Side-chain replacements in a minibinder against an MmcQ/YjbR family protein

The target is an MmcQ/YjbR family DNA-binding protein from Bacteroidota.

Target sequence: MNLEELRQYCMSLPGVTEDVKWEDNLCFCVGGKIFTMAGLTDTGTLCFKVTPEQYSELIDSEHFISAPYLGRAKWVFMHDFNYISENELKEWIAKSYEIIKAKLTKRVLSQIERA

Starting minibinder sequence: MSRRDERYARYLPGIPPEEPVRRLRRLLEQLAPPDSPEGREMIEIAGEFGPYERYYVGVGIKLAANEADTPEEKAQAALRVLRAAREAERREEQ

The two are predicted to dock like this:
Amino acid sequence: MNLEELRQYCMSLPGVTEDVKWEDNLCFCVGGKIFTMAGLTDTGTLCFKVTPEQYSELIDSEHFISAPYLGRAKWVFMHDFNYISENELKEWIAKSYEIIKAKLTKRVLSQIERA
Amino acid sequence: MSRRDERYARYLPGIPPEEPVRRLRRLLEQLAPPDSPEGREMIEIAGEFGPYERYYVGVGIKLAANEADTPEEKAQAALRVLRAAREAERREEQ
């Protein structure tokens, strides 16, 4: 899976927009909130959000690094998103999308769900 | 180099130590003027970390700042990450 294929998957989710932030991070957002961030300089790198329970499942693997110092909000960092299968990666991205979408106001969420 | 920084270094083969240092400084300057009280505190705390740890501190700052709305809130979010990282390092040393 390459970055363009990852981009196409993220953009297929309802209400997703993309933006380049911090000069070299391609960010995918729902309701203006990031649910995954891909590196443009350090290609193959990826962050996504998980629940604390999911975090406990992932942190035992050498392929997943805790994004440090974020308190109770759990973000996971991968140095290479091809360390896991395409289907597993899509599942984690979709879960992150749902976590972030669930935190949106009901008004914003209604607008996304109608679109 | 601390044990934590040595562990981080193994994930970043081929990246010279000055590069994460430079990247973090540029990120902090986007968040607050270096001569402001916030900017000075950010720079002071960042200087306490090994070079490869700064790579991951930078990832944390980007994510935290992206969840905040205003420039002031983004700067405070970055400070919270930096302070938490410093506190964690000091606990490991005790």
């Amino acid at each position: 899976m390459n970055l363009e294929e990852l981009r196409q998957y993220c953009m297929s989710l309802p209400g997703v927009t993309e933006d380049v932030k911090w000069e070299d991070n391609l960010c995918f957002c729902v309701g203006g909130k990031i649910f995954t961030m891909a590196g443009l300089t350090d290609t193959g790198t990826l962050c996504f959000k998980v629940t604390p329970e999911q975090y406990s499942e992932l942190i035992d693997s050498e392929h997943f690094i805790s994004a440090p110092y974020l308190g109770r909000a759990k973000w996971v960092f991968m140095h290479d998103f091809n360390y896991i299968s395409e289907n597993e990666l899509k599942e984690w991205i979709a879960k992150s999308y749902e976590i972030i979408k669930a935190k949106l106001t009901k008004r914003v969420l209604s607008q996304i769900e109608r679109a | 180099m601390s044990r934590r920084d040595e562990r981080y270094a193994r994930y970043l083969p081929g990246i010279p130590p000055e590069e994460p240092v430079r990247r973090l400084r540029r990120l902090l300057e986007q968040l607050a003027p270096p001569d402001s009280p916030e900017g000075r505190e950010m720079i002071e705390i960042a200087g306490e970390f090994g070079p490869y740890e700064r790579y991951y501190v930078g990832v944390g700052i980007k994510l935290a700042a992206n969840e905040a709305d205003t420039p002031e809130e983004k700067a405070q979010a970055a400070l919270r990450v930096l302070r938490a990282a410093r506190e964690a390092e000091r606990r490991e040393e005790q």

All structures and binding outcomes described here are computed predictions, and none has been measured.

The first variant makes the binder replacements L24F in helix 2, N66H in helix 4 and E93R in helix 5. Of the old residues, only N66 holds the target steadily, hydrogen bonding to target W22 and lying against W22 and I34. The variant is predicted to be much the same binder as the starting design, which remains the baseline. H66 keeps target I34 and trades W22 for a hydrogen bond to the G32 backbone, possibly an even exchange.

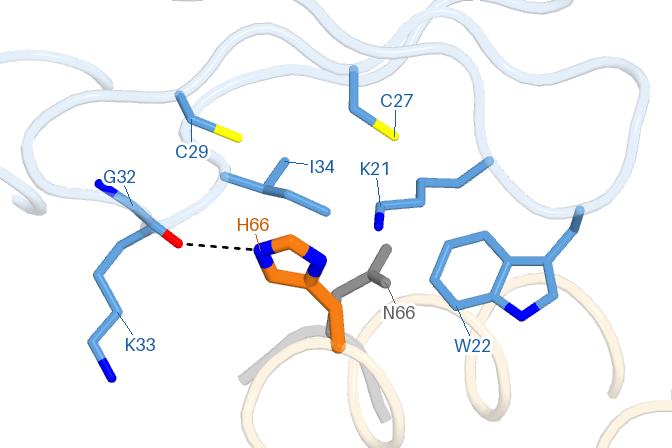
Binder replacement N66H near target W22, G32 and I34, with the old side chain gray, the new one orange and target residues blue. The close-ups each come from a single predicted structure, whose polar contacts are dashed; some don't hold up in repeat predictions, and the text doesn't count them.

R23N replaces a helix 2 arginine that forms a salt bridge with target D42. Given this change, binding is expected to be essentially unaltered. N23 makes no lasting contact, which suggests that the bridge contributes little here.

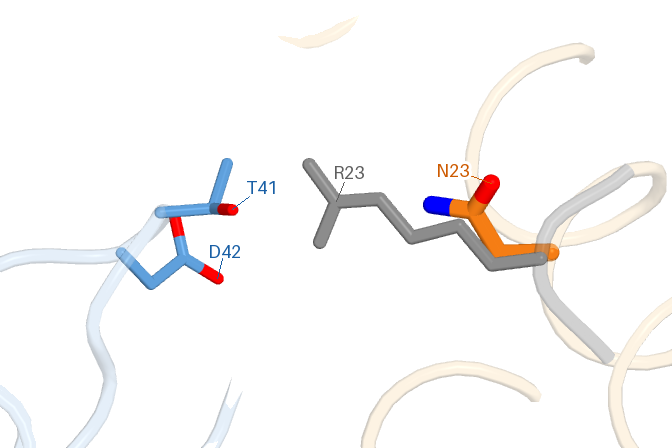
Binder replacement R23N with target T41 and D42.

V59L lengthens a helix 4 side chain that rests on target F77. Carrying it, the binder is predicted to attach more firmly, and this variant becomes the baseline. L59 still meets F77, while binder R23 gains polar contacts with target D24 and T41, and binder Q30 and L31 leave target W22. Leucine probably fills the hydrophobic space beside F77 more completely.

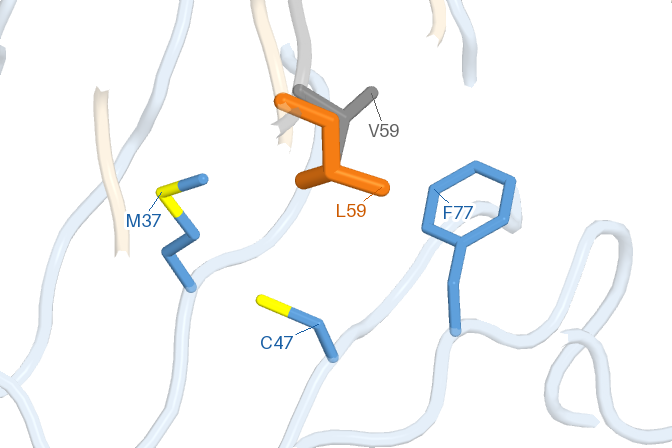
Binder replacement V59L with target M37, C47 and F77.

The next variant combines E6R, N66S and V81I. E6 in helix 1 has no regular partner, N66 now forms backbone-mediated hydrogen bonds with target K33 and I34, and V81 in helix 5 touches target Y69. This sequence binds more loosely in the prediction. I81 adds target L70, but S66 touches I34 without either hydrogen bond. That loss may be the cost, although no replacement is isolated.

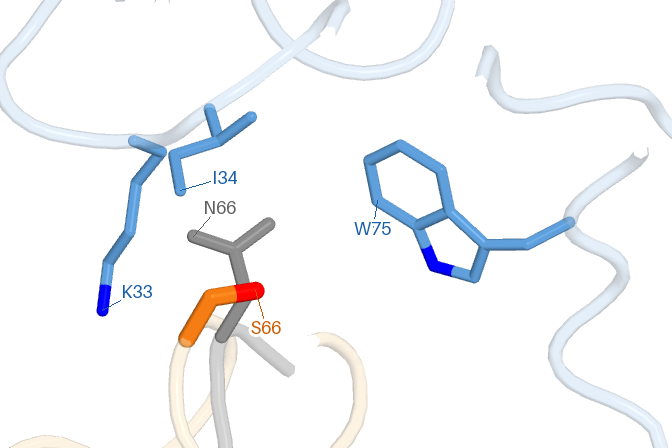
Binder replacement N66S with target K33, I34 and W75.

Y11R, Y56F and N66D alter the same asparagine and two tyrosines. Y11 in helix 1 lies against target I65 and H79, while Y56 in helix 4 covers target P68, F77 and H79 and hydrogen bonds to H79. The computed result is a binder about as strong as the baseline. R11 reaches target E62, F56 keeps P68 and F77 but exchanges H79 for I65, and D66 adds a salt bridge to target K21. Gains and losses may cancel.

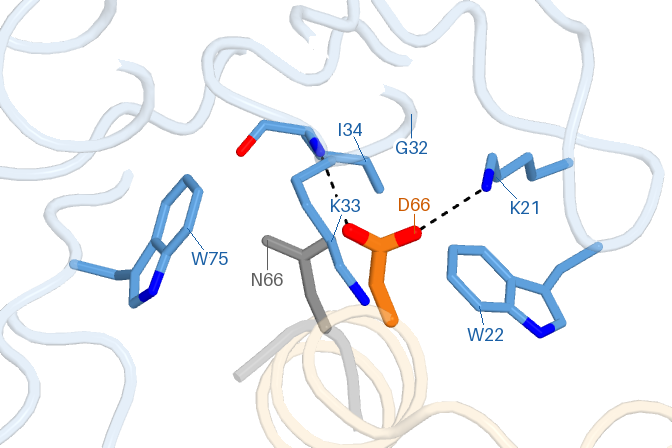
Binder replacement N66D with target K21, W22, K33 and I34.

N66D alone places a negative charge where asparagine meets target K33 and I34. Expected binding is about unchanged, and N66 stays. The similarly shaped aspartate preserves both hydrogen bonds and pairs with target K21, a gain perhaps offset by the cost of stripping water from the charges.

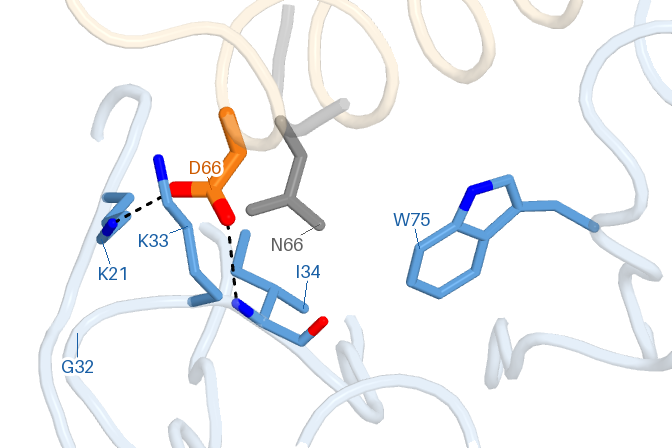
Binder replacement N66D with target K21, G32, K33 and I34.

A88E changes a helix 5 alanine that has no persistent target contact. With it, the modelled binder attaches less firmly. E88 hydrogen bonds to the target Y69 backbone, but binder Y56 loses its bond to target H79, and binder R23 releases target D24 and T41. The new bond apparently does not repay these disturbances.

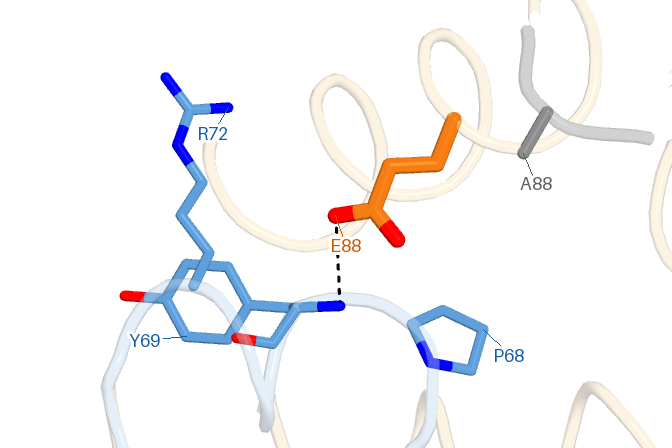
Binder replacement A88E with target P68, Y69 and R72.

Y11F, L27A and N66Q affect the tyrosine on target I65 and H79, a helix 2 leucine on target W22, and the asparagine at target K33 and I34. The sequence containing them is predicted to bind far more loosely. F11 and A27 keep their partners, whereas Q66 leans on target K21 and I34 without the hydrogen bonds, and binder A68 loses its backbone bond to target K33. Glutamine may be too long here, although the smaller side chain against W22 could also contribute.

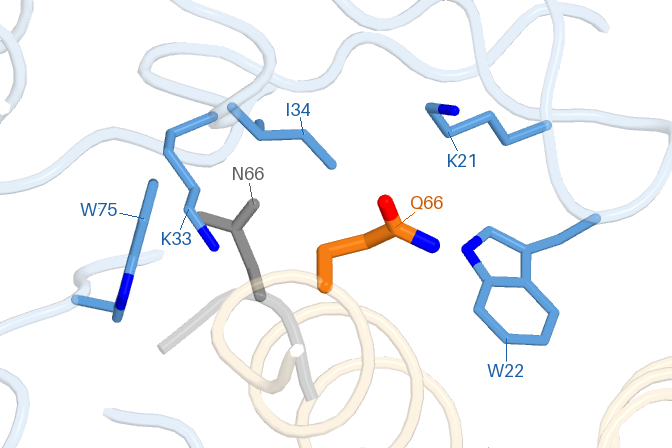
Binder replacement N66Q with target K21, K33 and I34.

Y11F next accompanies K62F and R80E. K62 in helix 4 runs along target W22 and M37 and hydrogen bonds to N25, while R80 in helix 5 has no stable partner. The variant is predicted to be a much weaker binder. F62 adds target K21 and I34 but loses N25, the binder shifts on the target, and its R23 and Y55 lose their bonds to target D42. The bulky ring plausibly forces the shift, but it is not tested alone.

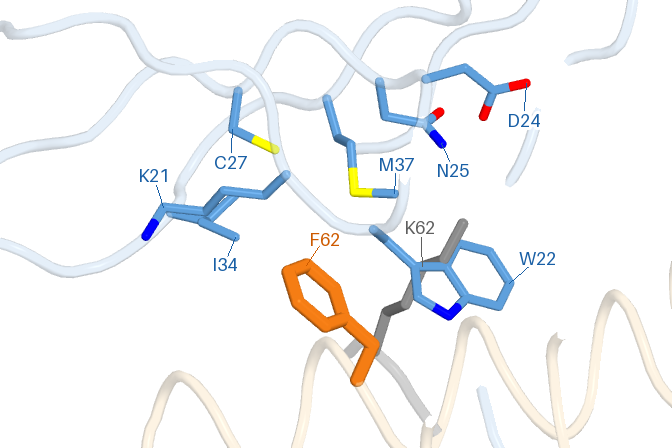
Binder replacement K62F with target W22, N25, I34 and M37.

Another variant joins I15T, Y56Q and R80S. Loop residue I15 grazes target D42, Y56 covers target P68, F77 and H79, and R80 is unengaged. Given these replacements, the model expects diminished binding. T15 and S80 hold nothing steadily, Q56 only brushes P68, and binder Y55 comes off target F77. Lost aromatic packing is a likely explanation.

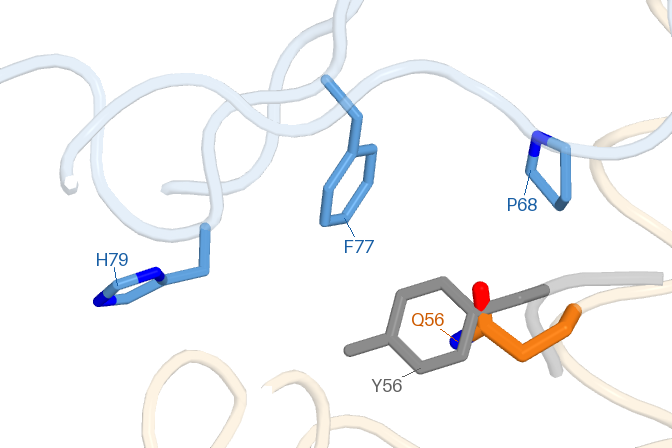
Binder replacement Y56Q with target P68, F77 and H79.

Y11R, V57I and A88E change the tyrosine on target I65 and H79 and two residues with no consistent contact in the baseline. Carrying all three, the binder is expected to attach more firmly, and they join V59L in the baseline. R11 rests on H79, I57 reaches from helix 4 to target Y69, and E88 hydrogen bonds to the Y69 side chain. Closer engagement of that tyrosine may explain the gain, but the credit belongs to the combination, particularly as A88E alone is unfavorable.

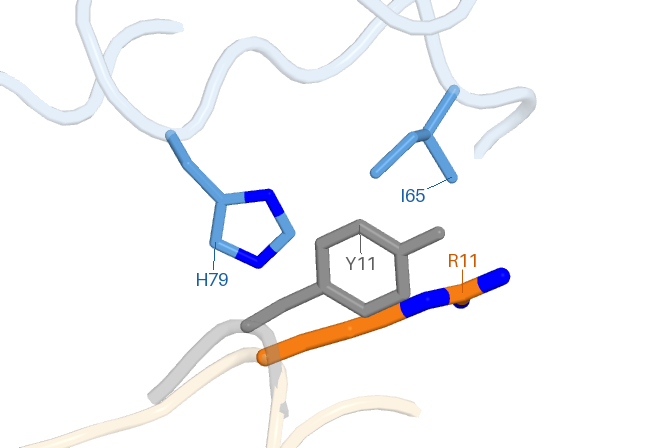
Binder replacement Y11R with target I65 and H79.

R22N, L63T and A85P follow. R22 in helix 2 pairs with target E23, L63 in helix 4 sits among target C47, L70 and W75, and A85 in helix 5 touches target Y69. This sequence is computed to bind more loosely. The salt bridge disappears, T63 no longer reaches C47, and P85 keeps Y69. The lost charge pair, an underfilled hydrophobic patch or helix strain from proline could each be responsible.

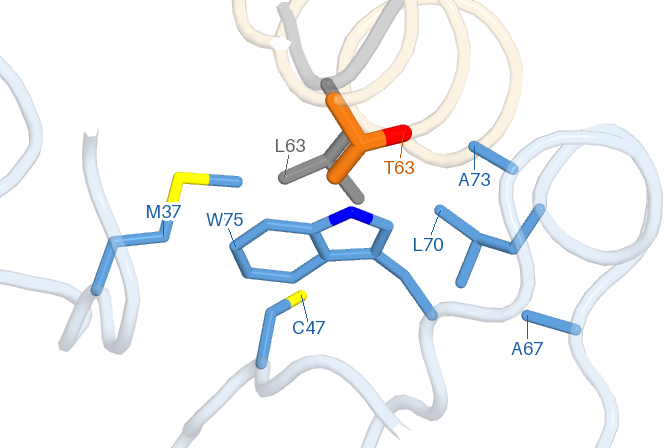
Binder replacement L63T with target C47, L70 and W75.

L12Y, L63D and N66L replace a loop leucine that skims target H79, the leucine on target C47, L70 and W75, and the asparagine bonded to target K33 and I34. The prediction is a far weaker binder. Y12 settles on H79, D63 leaves C47 and L70 while bonding to the W75 backbone, and L66 loses both hydrogen bonds. Burying a charge in a hydrophobic patch is probably costly, and the missing bonds may add to the penalty.

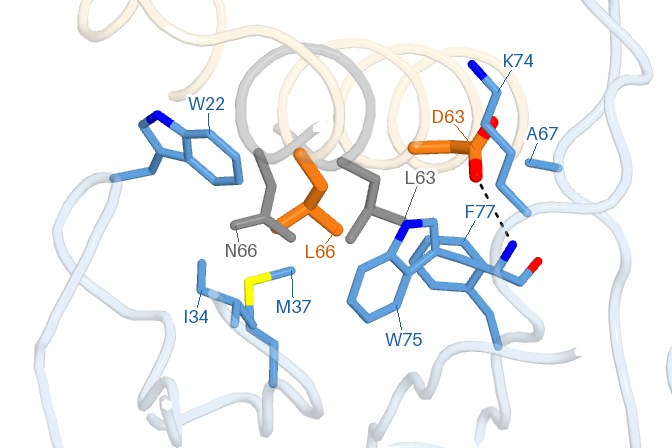
Binder replacements L63D and N66L with target W22, I34, W75 and F77.

R11E, I15T and L27A change residues that meet target H79, D42 (marginally) and W22, respectively. With this set, modelled binding is diminished. E11 scarcely reaches H79, T15 has no steady partner and A27 stays on W22, while binder R22 loses target E23. Several small losses may add up.

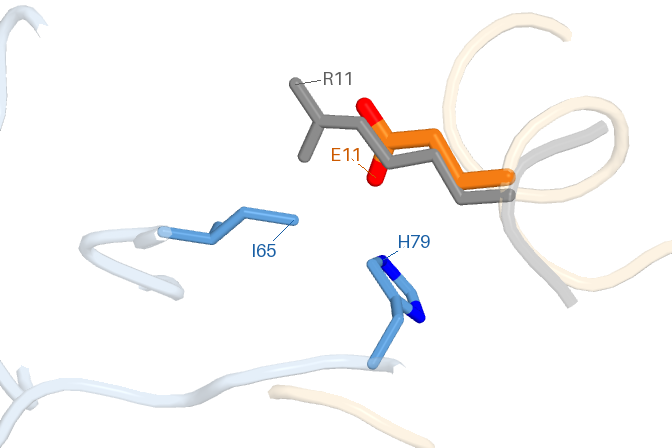
Binder replacement R11E with target I65 and H79.

Y56L removes the ring that now lies on target F77 and H79 and hydrogen bonds to H79. Carrying it, the binder is predicted to attach less firmly. L56 touches target I65, Y69 and F77, and both it and binder R11 are off H79. Since the earlier Y56F combination tolerates losing H79, the flat aromatic surface may matter more than the hydroxyl.

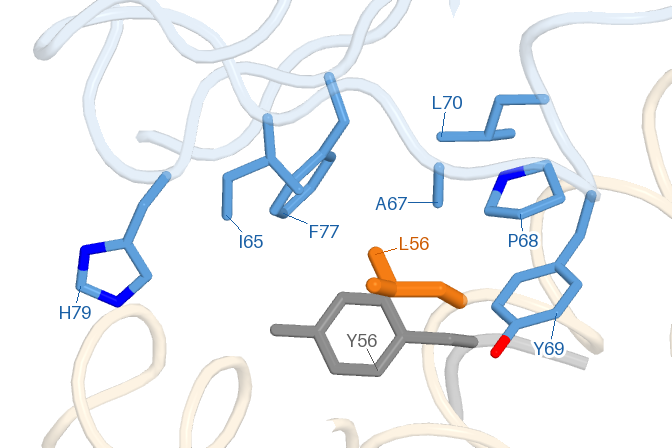
Binder replacement Y56L with target I65, Y69, F77 and H79.

I15L, Y56F and E67A alter the isoleucine near target D42, the same tyrosine, and a helix 4 glutamate that bridges target K49 and K103 and hydrogen bonds to W75. The modelled sequence binds more loosely. L15 still grazes D42, F56 swaps H79 for target I65 and Y69, and A67 offers only a backbone bond to target K33. Leaving the lysines unpaired is a likely cause, though the effects cannot be separated.

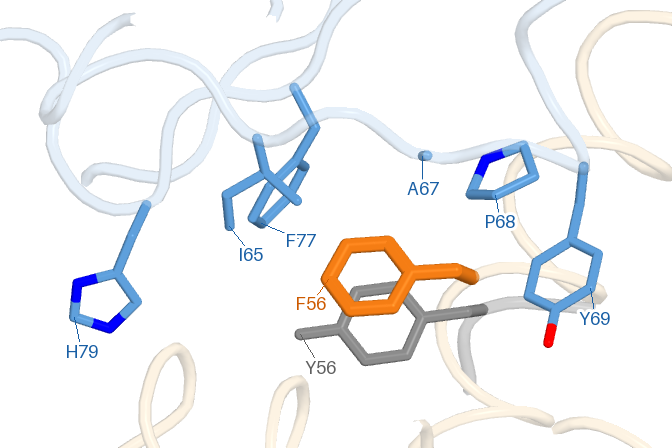
Binder replacement Y56F with target I65, Y69, F77 and H79.

A85L enlarges the alanine facing target Y69. The variant is expected to be a weaker binder than the baseline. L85 meets target P68 instead, and binder I57 also loses Y69, suggesting that added bulk disrupts the fit around the ring.

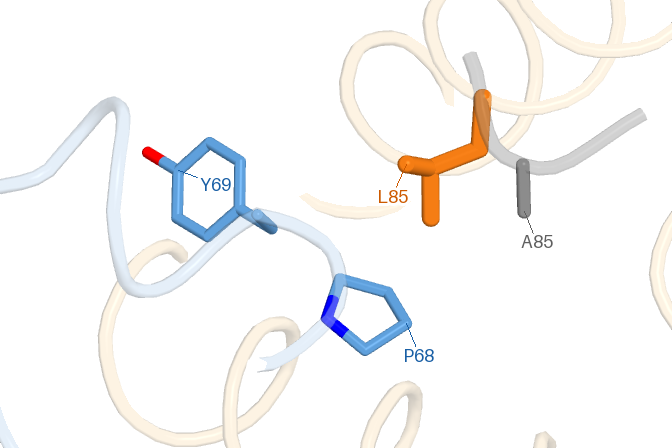
Binder replacement A85L with target P68 and Y69.

I15N puts a polar group at the loop position that grazes target D42. Given this replacement, predicted binding is reduced. N15 only brushes target T41, and binder R23 loses its bridge to D42. Because R23N removes that bridge without evident cost in the starting design, the contacts do not readily explain the result.

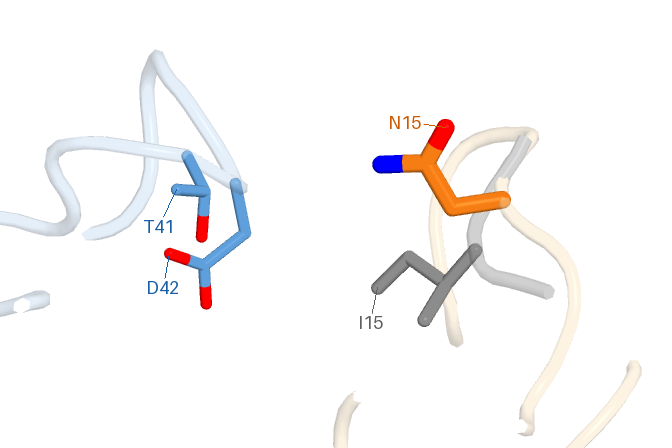
Binder replacement I15N with target T41 and D42.

K62R keeps the charge of the lysine that contacts target W22, M37 and N25. With arginine, the binder is computed to attach less firmly. R62 retains only W22, so its broader tip probably fits poorly where the slender lysine reaches N25.

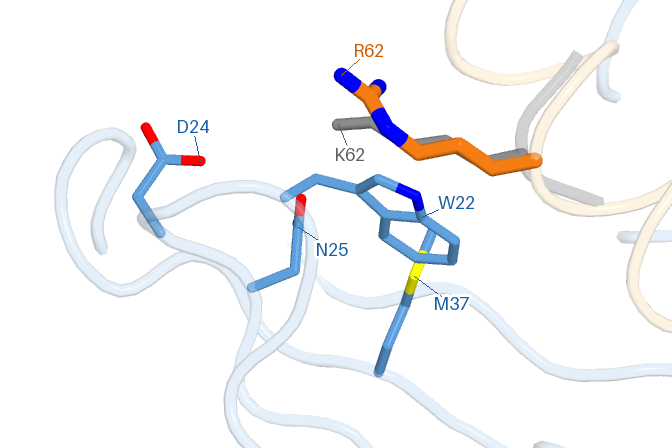
Binder replacement K62R with target W22, N25 and M37.

The best design overall carries Y11R, V57I, V59L and A88E. It is predicted to bind far better than the starting design, with a confidently modelled interface.

Final sequence: MSRRDERYARRLPGIPPEEPVRRLRRLLEQLAPPDSPEGREMIEIAGEFGPYERYYIGLGIKLAANEADTPEEKAQAALRVLRAAREEERREEQ

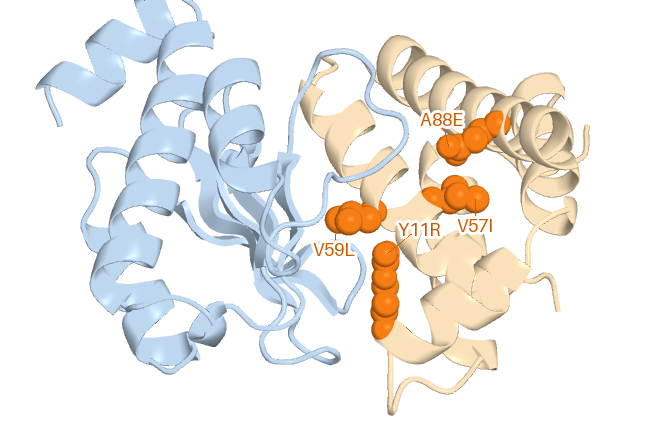
The whole final complex, with the target pale blue, the binder pale orange and side chains that differ from the start as orange spheres.

The predictions favor an interface carried by binder helix 4. Its hydrophobic center wants leucine at 59 against target A67 and F77, leucine at 63 against target C47, L70 and W75, and an aromatic ring at 56 over target F77 and H79, next to binder Y55. Its polar positions suit lysine at 62 beside target W22 and N25, asparagine or aspartate at 66 along target K33 and I34, and glutamate at 67 facing target K49 and K103. Around target Y69, they favor binder I57 and E88, introduced together with R11, and a small residue at 85.

The predictions argue against arginine at binder position 62, leucine at 56 or 85, asparagine at 15, and E88 introduced alone. With less certainty, because the evidence comes from combined replacements, they also disfavor polar residues at 63, phenylalanine at 62, glutamine at 56, loss of the charge at 67, and serine, glutamine or leucine at 66.